Q: What surface of the target does this binder cover? The target is a PilZ domain-containing protein, and the design is a 69-residue minibinder.

Target sequence: MLYKRTEYFRYTFGEPLEAEFRIFKAEGQSNPGECKMLDLSPGGAKLYSTYDIPVGQRDVRLSLKFTVYNYPLDIYGKVLWKKPFNQGHMYGFEFEEDRKLGELIIGELKLRRRAEADAER

Starting binder: FEEFLSSLSKDDLLDYAKDLLEDYLNGEGASENTKKVLIRILNFMRRNAEEKGFTEEEKEERERYRGLV

The predicted pose of the binder on its target:
């Protein structure tokens, strides 16, 4: 039993997590762009960026690089929605389905929360 | 975190708080940490109300958000 189906784990970062994205198209990939991760779950993330990222283009794939606790992650997915925010946009990012990746995210989040709790003691 | 919030206008702070509130109220398995972050944002807005220039209506809106969590 890897993760209970009745509970969806979403973690909202107190300080947005620094992350990096790349856009992949048929012609090639973009230079890396910076974004901030506002929340994270096994299946996706909410992002903020001043870069304008396309939504709904079927031949566009993104990768997202970040470290939650100790293990650097590089996850492919797509942006499902965007809305104006500050000098850029908030984005809903959906990860490509990968059970092992979801398990890694959950594990890293548990380690991060444990470390945060220990620091508060 | 306060550095990030300081970069946001009063309208963006209200939008961020509303976004987190909606996630908390409508999200499946709404987490305690979402509520904690929302309260930190609302507290930041209260402490910085004069600097950001919140109207009385916006201050009332902030307190309504706080009352729903």
């Amino acid at each position: 039993m890897l993760y209970k189906r009745t509970e969806y784990f979403r973690y909202t970062f107190g300080e947005p997590l620094e992350a990096e994205f790349r856009i992949f198209k048929a012609e090639g990939q973009s230079n890396p762009g910076e974004c901030k991760m506002l929340d994270l779950s096994p299946g996706g993330a909410k992002l903020y960026s001043t870069y304008d990222i396309p939504v709904g283009q079927r031949d566009v794939r993104l990768s997202l690089k970040f470290t939650v606790y100790n293990y650097p992650l590089d996850i492919y997915g797509k942006v499902l929605w965007k809305k104006p925010f500050n000098q850029g946009h908030m984005y809903g990012f959906e990860f490509e389905e990968d059970r092992k990746l979801g398990e890694l995210i959950i594990g890293e989040l548990k380690l991060r929360r444990r470390a945060e709790a220990d620091a508060e003691r | 975190f306060e550095e990030f919030l300081s970069s946001l206008s009063k309208d963006d702070l209200l939008d961020y708080a509303k976004d987190l509130l909606e996630d908390y109220l409508n999200g499946e398995g709404a987490s305690e940490n979402t509520k904690k972050v929302l309260i930190r944002i609302l507290n930041f807005m209260r402490r910085n109300a004069e600097e950001k220039g919140f109207t009385e209506e916006e201050k009332e809106e902030r307190e309504r958000y706080r009352g729903l969590v």

A: It covers the target's loop from Arg10 to Pro16, neighbouring strands bearing Leu38, Asp39, Lys46, Lys83 and Met90, and a loop carrying Phe85 and Asn86. All structures and binding outcomes here are computed predictions, not measurements.

Q: Does the L20R variant still hold onto the target as well as the starting design?

A: Yes, about as well, by prediction. Leu20, in the binder's second helix, only grazes target Thr12. Arginine hydrogen-bonds to it and forms a salt bridge with target Asp39, but also approaches the positive target Lys46, which may offset the gain. The replacement is not kept.

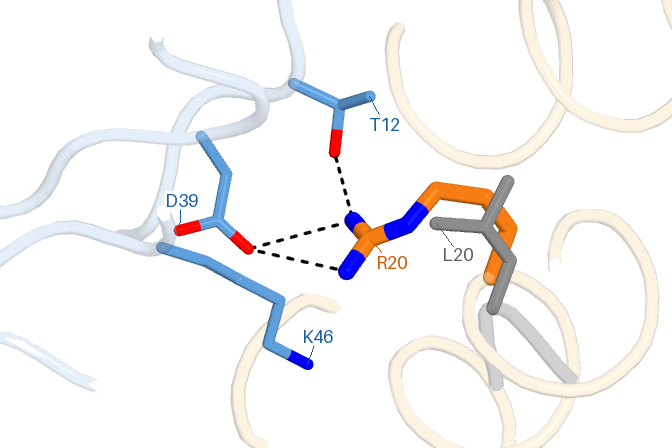
L20R beside target Thr12, Asp39 and Lys46, with the old side chain gray, the new one orange and target residues blue. Each close-up shows one of several predicted models, with close polar atoms joined by dashes; some don't hold up in repeat predictions, and the text doesn't count them.

Q: L8H, Y16K and T34M together would impair recognition of the target. True?

A: True, predicted recognition is severely impaired. Binder Leu8 originally rests against target Phe85 and Asn86, Tyr16 against Leu38 and Phe85, and Thr34 hydrogen-bonds to target Thr12. The variant cannot be placed reliably and is dropped. Losing hydrophobic cover and a bonding hydroxyl could explain this, though no single replacement can be blamed.

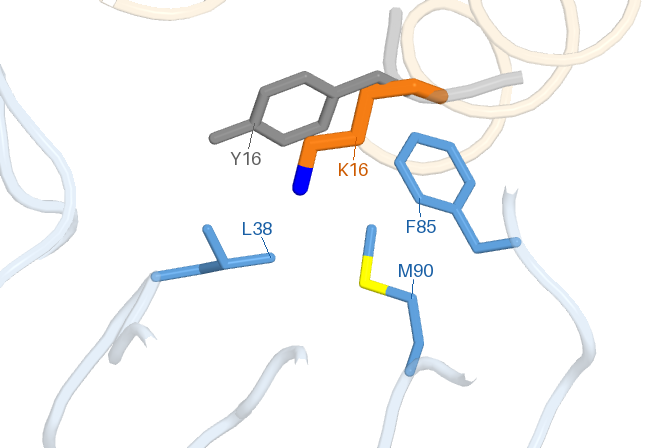
Y16K with target Leu38, Phe85 and Met90.

Q: How would binding shift if the binder took on D12H, N33Q and V37F?

A: It would likely weaken greatly, so the starting design stays. There, binder Asp12 hydrogen-bonds to the backbone of target Asn86. In the third helix, Asn33 bonds to the backbone of target Thr12, and Val37 lies against that threonine. Larger side chains may not fit these places, but the variant's position is too uncertain to tell.

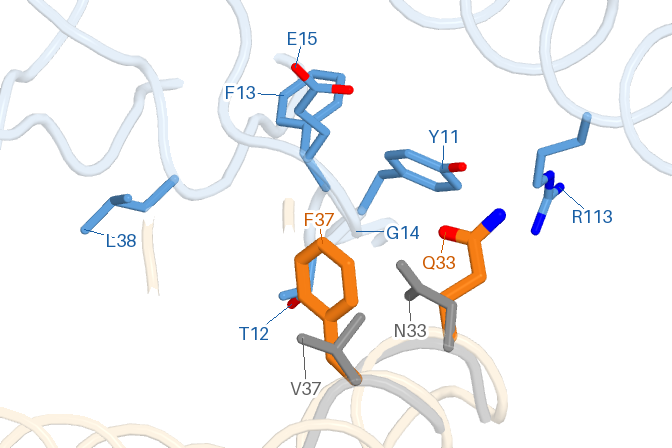
N33Q and V37F, laid onto the earlier design's pose, with target Tyr11 through Glu15, Leu38 and Arg113.

Q: Suppose S7Y, D12R and N33E were present. Would this become a poorer binder?

A: Yes, a much poorer one in the prediction, and it is set aside. Binder Ser7 only brushes target Asn86, whereas Asp12 and Asn33 both bond to target backbone. Changing their length and charge might disrupt those bonds, although no dependable arrangement emerges to show new contacts.

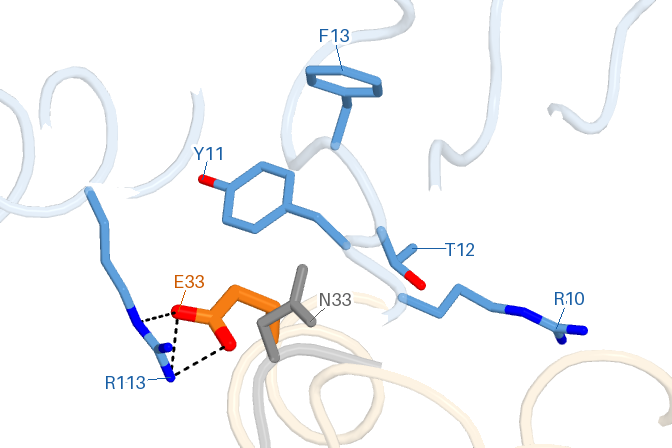
N33E with target Arg10 through Phe13 and Arg113.

Q: True or false: F1L, L8P and T34I together strengthen binding.

A: False; predicted binding gets weaker, and none is kept. Binder Phe1 originally lies against target Gly14 and Glu15. Proline could distort the binder loop where Leu8 meets target Phe85, and isoleucine lacks the hydroxyl that Thr34 offers target Thr12. Without a trustworthy placement, these remain possibilities.

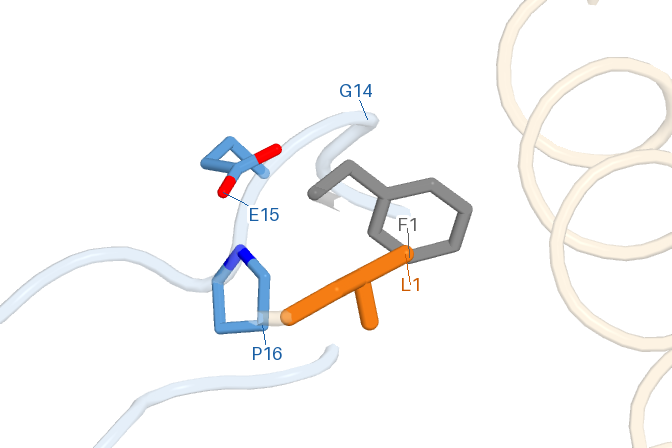
F1L with target Gly14, Glu15 and Pro16.

Q: How would F1M change the binder's engagement with the target?

A: It strengthens the modelled engagement, making this the best design so far. Methionine at the binder's tip touches target Gly14 and Glu15 more lightly than phenylalanine does, while binder Phe4 gains contact with target Leu38. A flexible neighbour may let Phe4 settle better, even though binder Glu3 now nears the like-charged target Glu15.

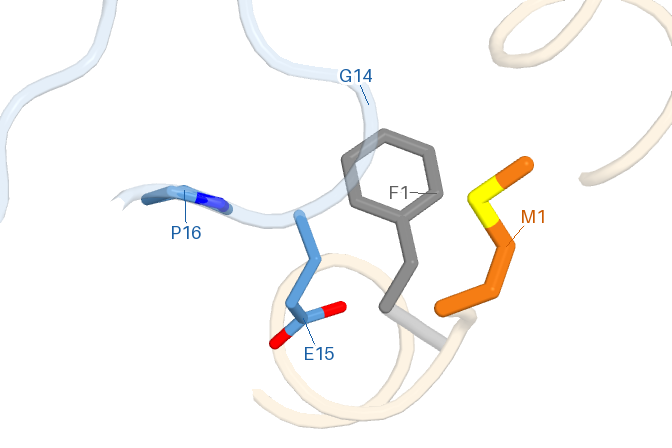
F1M with target Gly14, Glu15 and Pro16.

Q: With S7Y added, does that design still hold on as well?

A: No, it is predicted to hold on less well, so Ser7 stays. Either side chain at this first-helix position hardly reaches target Asn86. Elsewhere, hydrogen bonds form to target Tyr11 and Gly14, but binder Asp15 loses contact with target Phe85, and binder Tyr16 with target Met90. The lost packing may outweigh the new bonds.

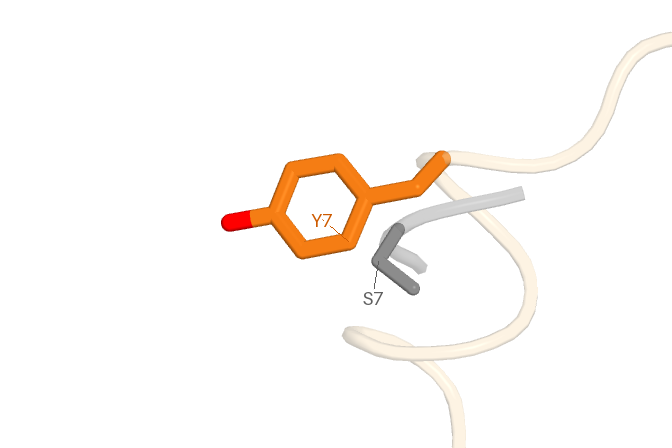
S7Y, with no target residue close enough to be drawn.

Q: E28N with N33S would impair recognition. True?

A: Not true; predicted recognition improves, and both are carried forward. Binder Ser33 keeps asparagine's contacts with target Tyr11 and Thr12, including the backbone hydrogen bond. Binder loop residue 28 skims target Glu7 and Arg10 before, and Tyr8 and Arg10 afterwards. Removing a negative charge near Glu7 might help, but the contacts offer no clear explanation.

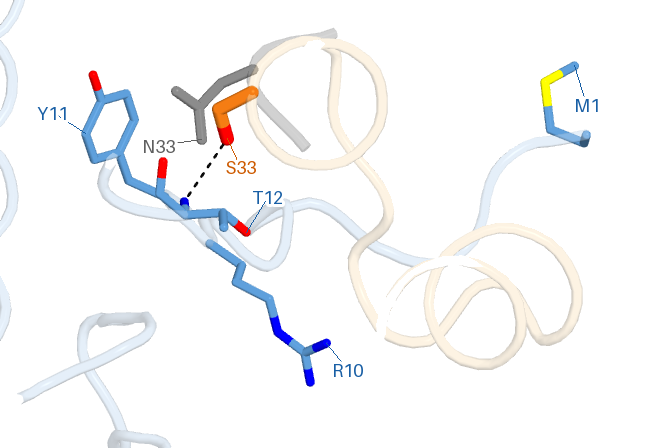
N33S with the target's Met1, Arg10, Tyr11 and Thr12.

Q: How would binding shift if this design took on L20R?

A: It would probably strengthen, and Arg20 joins the best design so far. Arginine again trades leucine's faint contact for a hydrogen bond to target Thr12 and a salt bridge with target Asp39. The nearby target Lys46 gains packing from binder Asp19 but loses its salt bridge with binder Asp23. Since the same arginine contacts bring no gain in the starting design, their value seems to depend on the rest of the binder.

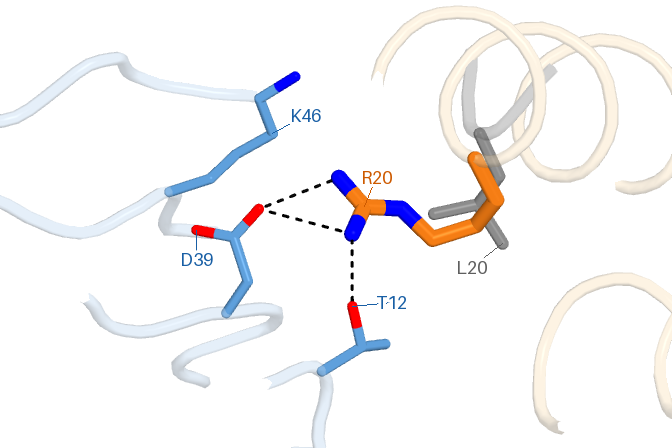
L20R with target Thr12, Asp39 and Lys46.

Q: Suppose G27E were present. Would the binder become poorer?

A: Yes, far poorer by prediction, so this variant is dropped. Gly27, in the binder's second helix, has no lasting target contact, and with glutamate the complex has no reliable arrangement. The contacts do not explain the loss.

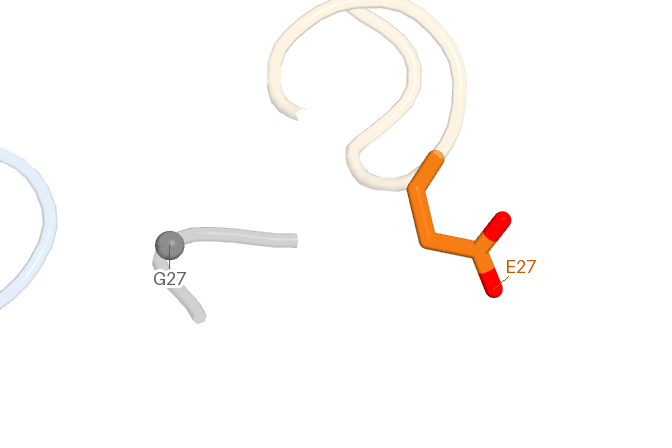
G27E laid onto the earlier design's pose, with no target residue close enough to be drawn.

Q: True or false: combining D15I, L25K and G27E strengthens binding.

A: True, computed binding improves, and all three second-helix replacements are kept. Ile15 lies against target Phe85 as aspartate does, but offers the ring a hydrophobic partner. Glu27 now forms a salt bridge with target Arg10, while position 25 still makes no steady contact. Binder Asp23 also regains its bridge with target Lys46. Because G27E alone fares badly, one or both companions apparently change how it is accommodated.

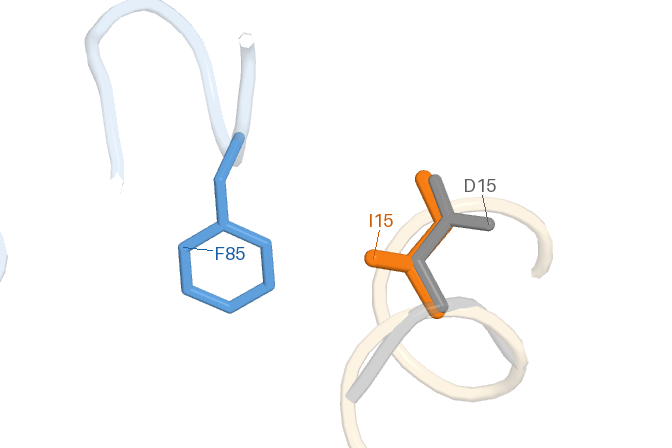
D15I with target Phe85.

Q: How would M1K and L8Q change engagement?

A: They leave predicted engagement about unchanged and are not adopted. Binder Met1 by now rests on target Gly14 and makes a backbone hydrogen bond to Glu15; lysine merely grazes Glu15, and binder Phe4 picks up a backbone bond there. Gln8 exchanges leucine's packing against target Phe85 and Asn86 for a hydrogen bond to Asn86. Gains and losses may cancel.

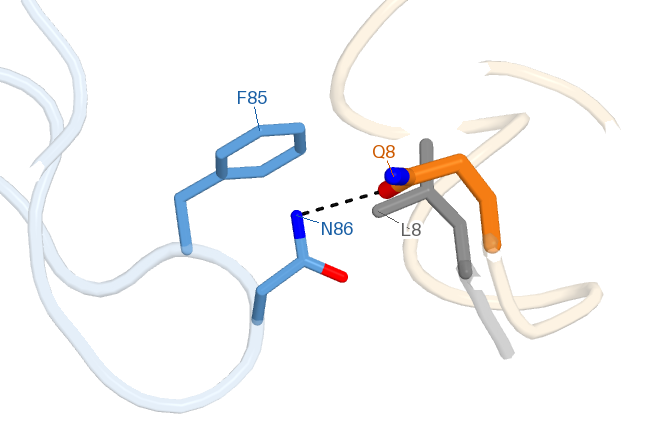
L8Q with target Phe85 and Asn86.

Q: Does the S7A variant hold on as well as the best design so far?

A: Yes, just as well in the prediction. Alanine, like serine, scarcely meets target Asn86, suggesting that the hydroxyl contributes little. With no gain, the binder keeps Ser7.

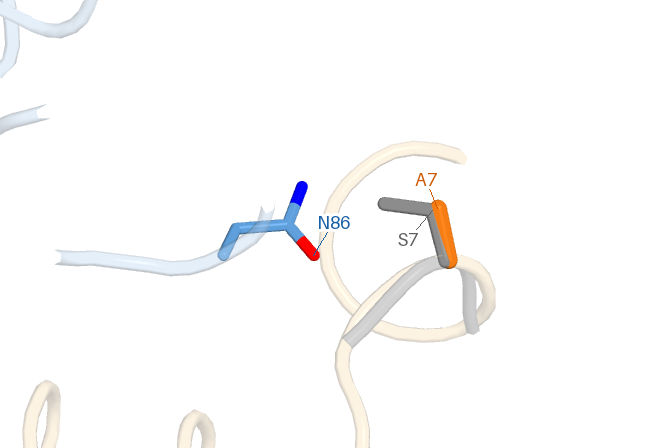
S7A with target Asn86.

Q: D19W would impair recognition. True?

A: True, recognition is expected to suffer, so Asp19 stays. From the binder's second helix, it forms salt bridges with target Lys46 and Lys83 and touches Met90. Tryptophan lies against target Trp81 and Met90 but cannot pair with the lysines' charges, and binder Arg20 loses its hydrogen bond to target Thr12. The added bulk seems a poor exchange for those polar contacts.

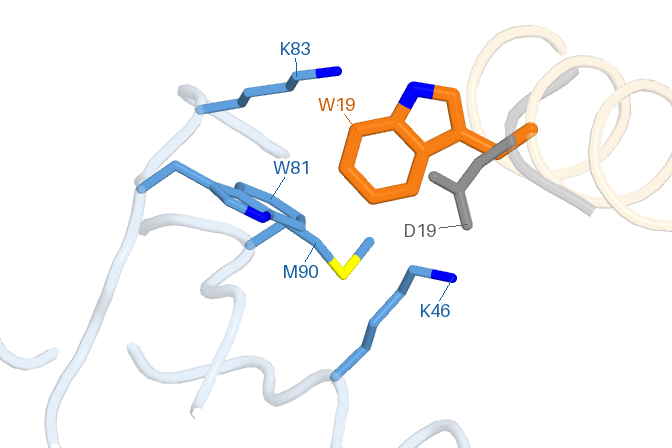
D19W with target Lys46, Trp81, Lys83 and Met90.

Q: How would binding shift with D12Q and D19E?

A: It would likely weaken, and neither is kept. Binder Gln12 preserves aspartate's contacts with target Phe85 and Asn86. Glu19 still reaches target Lys83 and Met90 but loses Lys46, and binder Arg20 again loses its bond to target Thr12. The longer acid may fit less well between the lysines, though the two replacements are not separated here.

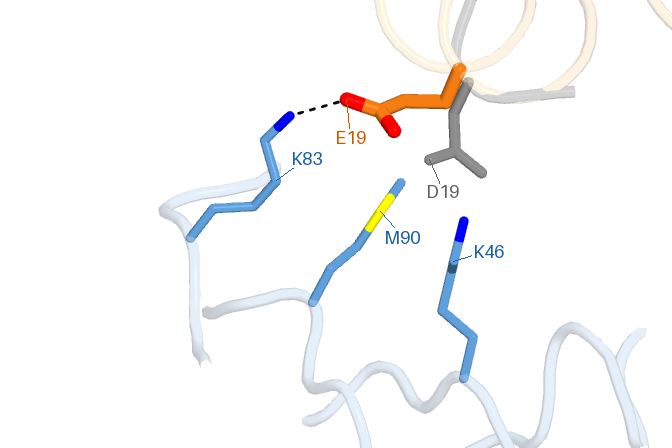
D19E with target Lys46, Lys83 and Met90.

Q: Suppose M1F, E27G and S33N restored those starting residues. Would the binder become poorer?

A: Yes, much poorer by prediction, so the reversions are rejected. Binder Phe1 and Asn33 make the same contacts as the residues they replace. Gly27, however, gives up the salt bridge with target Arg10, and binder Phe4 loses touch with target Tyr48. The missing bridge is a plausible cause, but this variant does not isolate it.

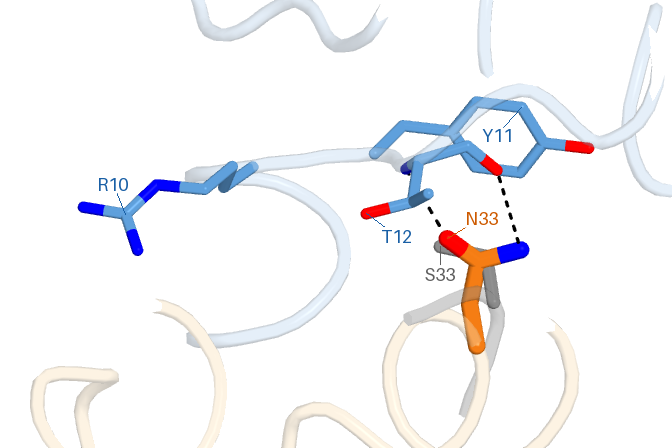
S33N with target Arg10, Tyr11 and Thr12.

Q: Which design comes out best overall?

A: The one carrying F1M, D15I, L20R, L25K, G27E, E28N and N33S. It is predicted to bind far better than the start, with a confidently modelled interface.

Final binder: MEEFLSSLSKDDLLIYAKDRLEDYKNENGASESTKKVLIRILNFMRRNAEEKGFTEEEKEERERYRGLV

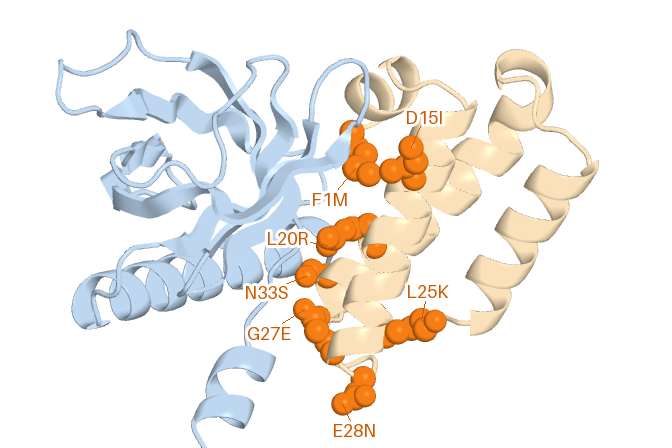
The whole final complex, with the target pale blue, the binder pale orange and side chains that differ from the start as orange spheres.

Q: What does this target want from a binder?

A: The predictions favor hydrophobic cover around target Leu38 and Phe85, supplied by binder Phe4, Leu8, Ile15 and Tyr16, with methionine preferred over phenylalanine at position 1. Beside that patch, binder Asp12 hydrogen-bonds to the backbone of target Asn86.

Along the binder's second helix, they favor matched charges: a short acid at 19 for target Lys46 and Lys83, arginine at 20 for Asp39, and acids at 23 and 27 for Lys46 and Arg10. Context matters, since Arg20 helps only after other changes, and Glu27 is favored only alongside Ile15 and Lys25. Around target Thr12, they favor compact binder side chains, with Ser33 and Thr34 providing hydrogen bonds and Val37 packing.

They disfavor tyrosine at binder position 7 and tryptophan at 19. Less certainly, because the evidence comes from combined replacements, they also argue against lengthening Asp19, putting charge at 16, or enlarging the side chains at 33, 34 and 37.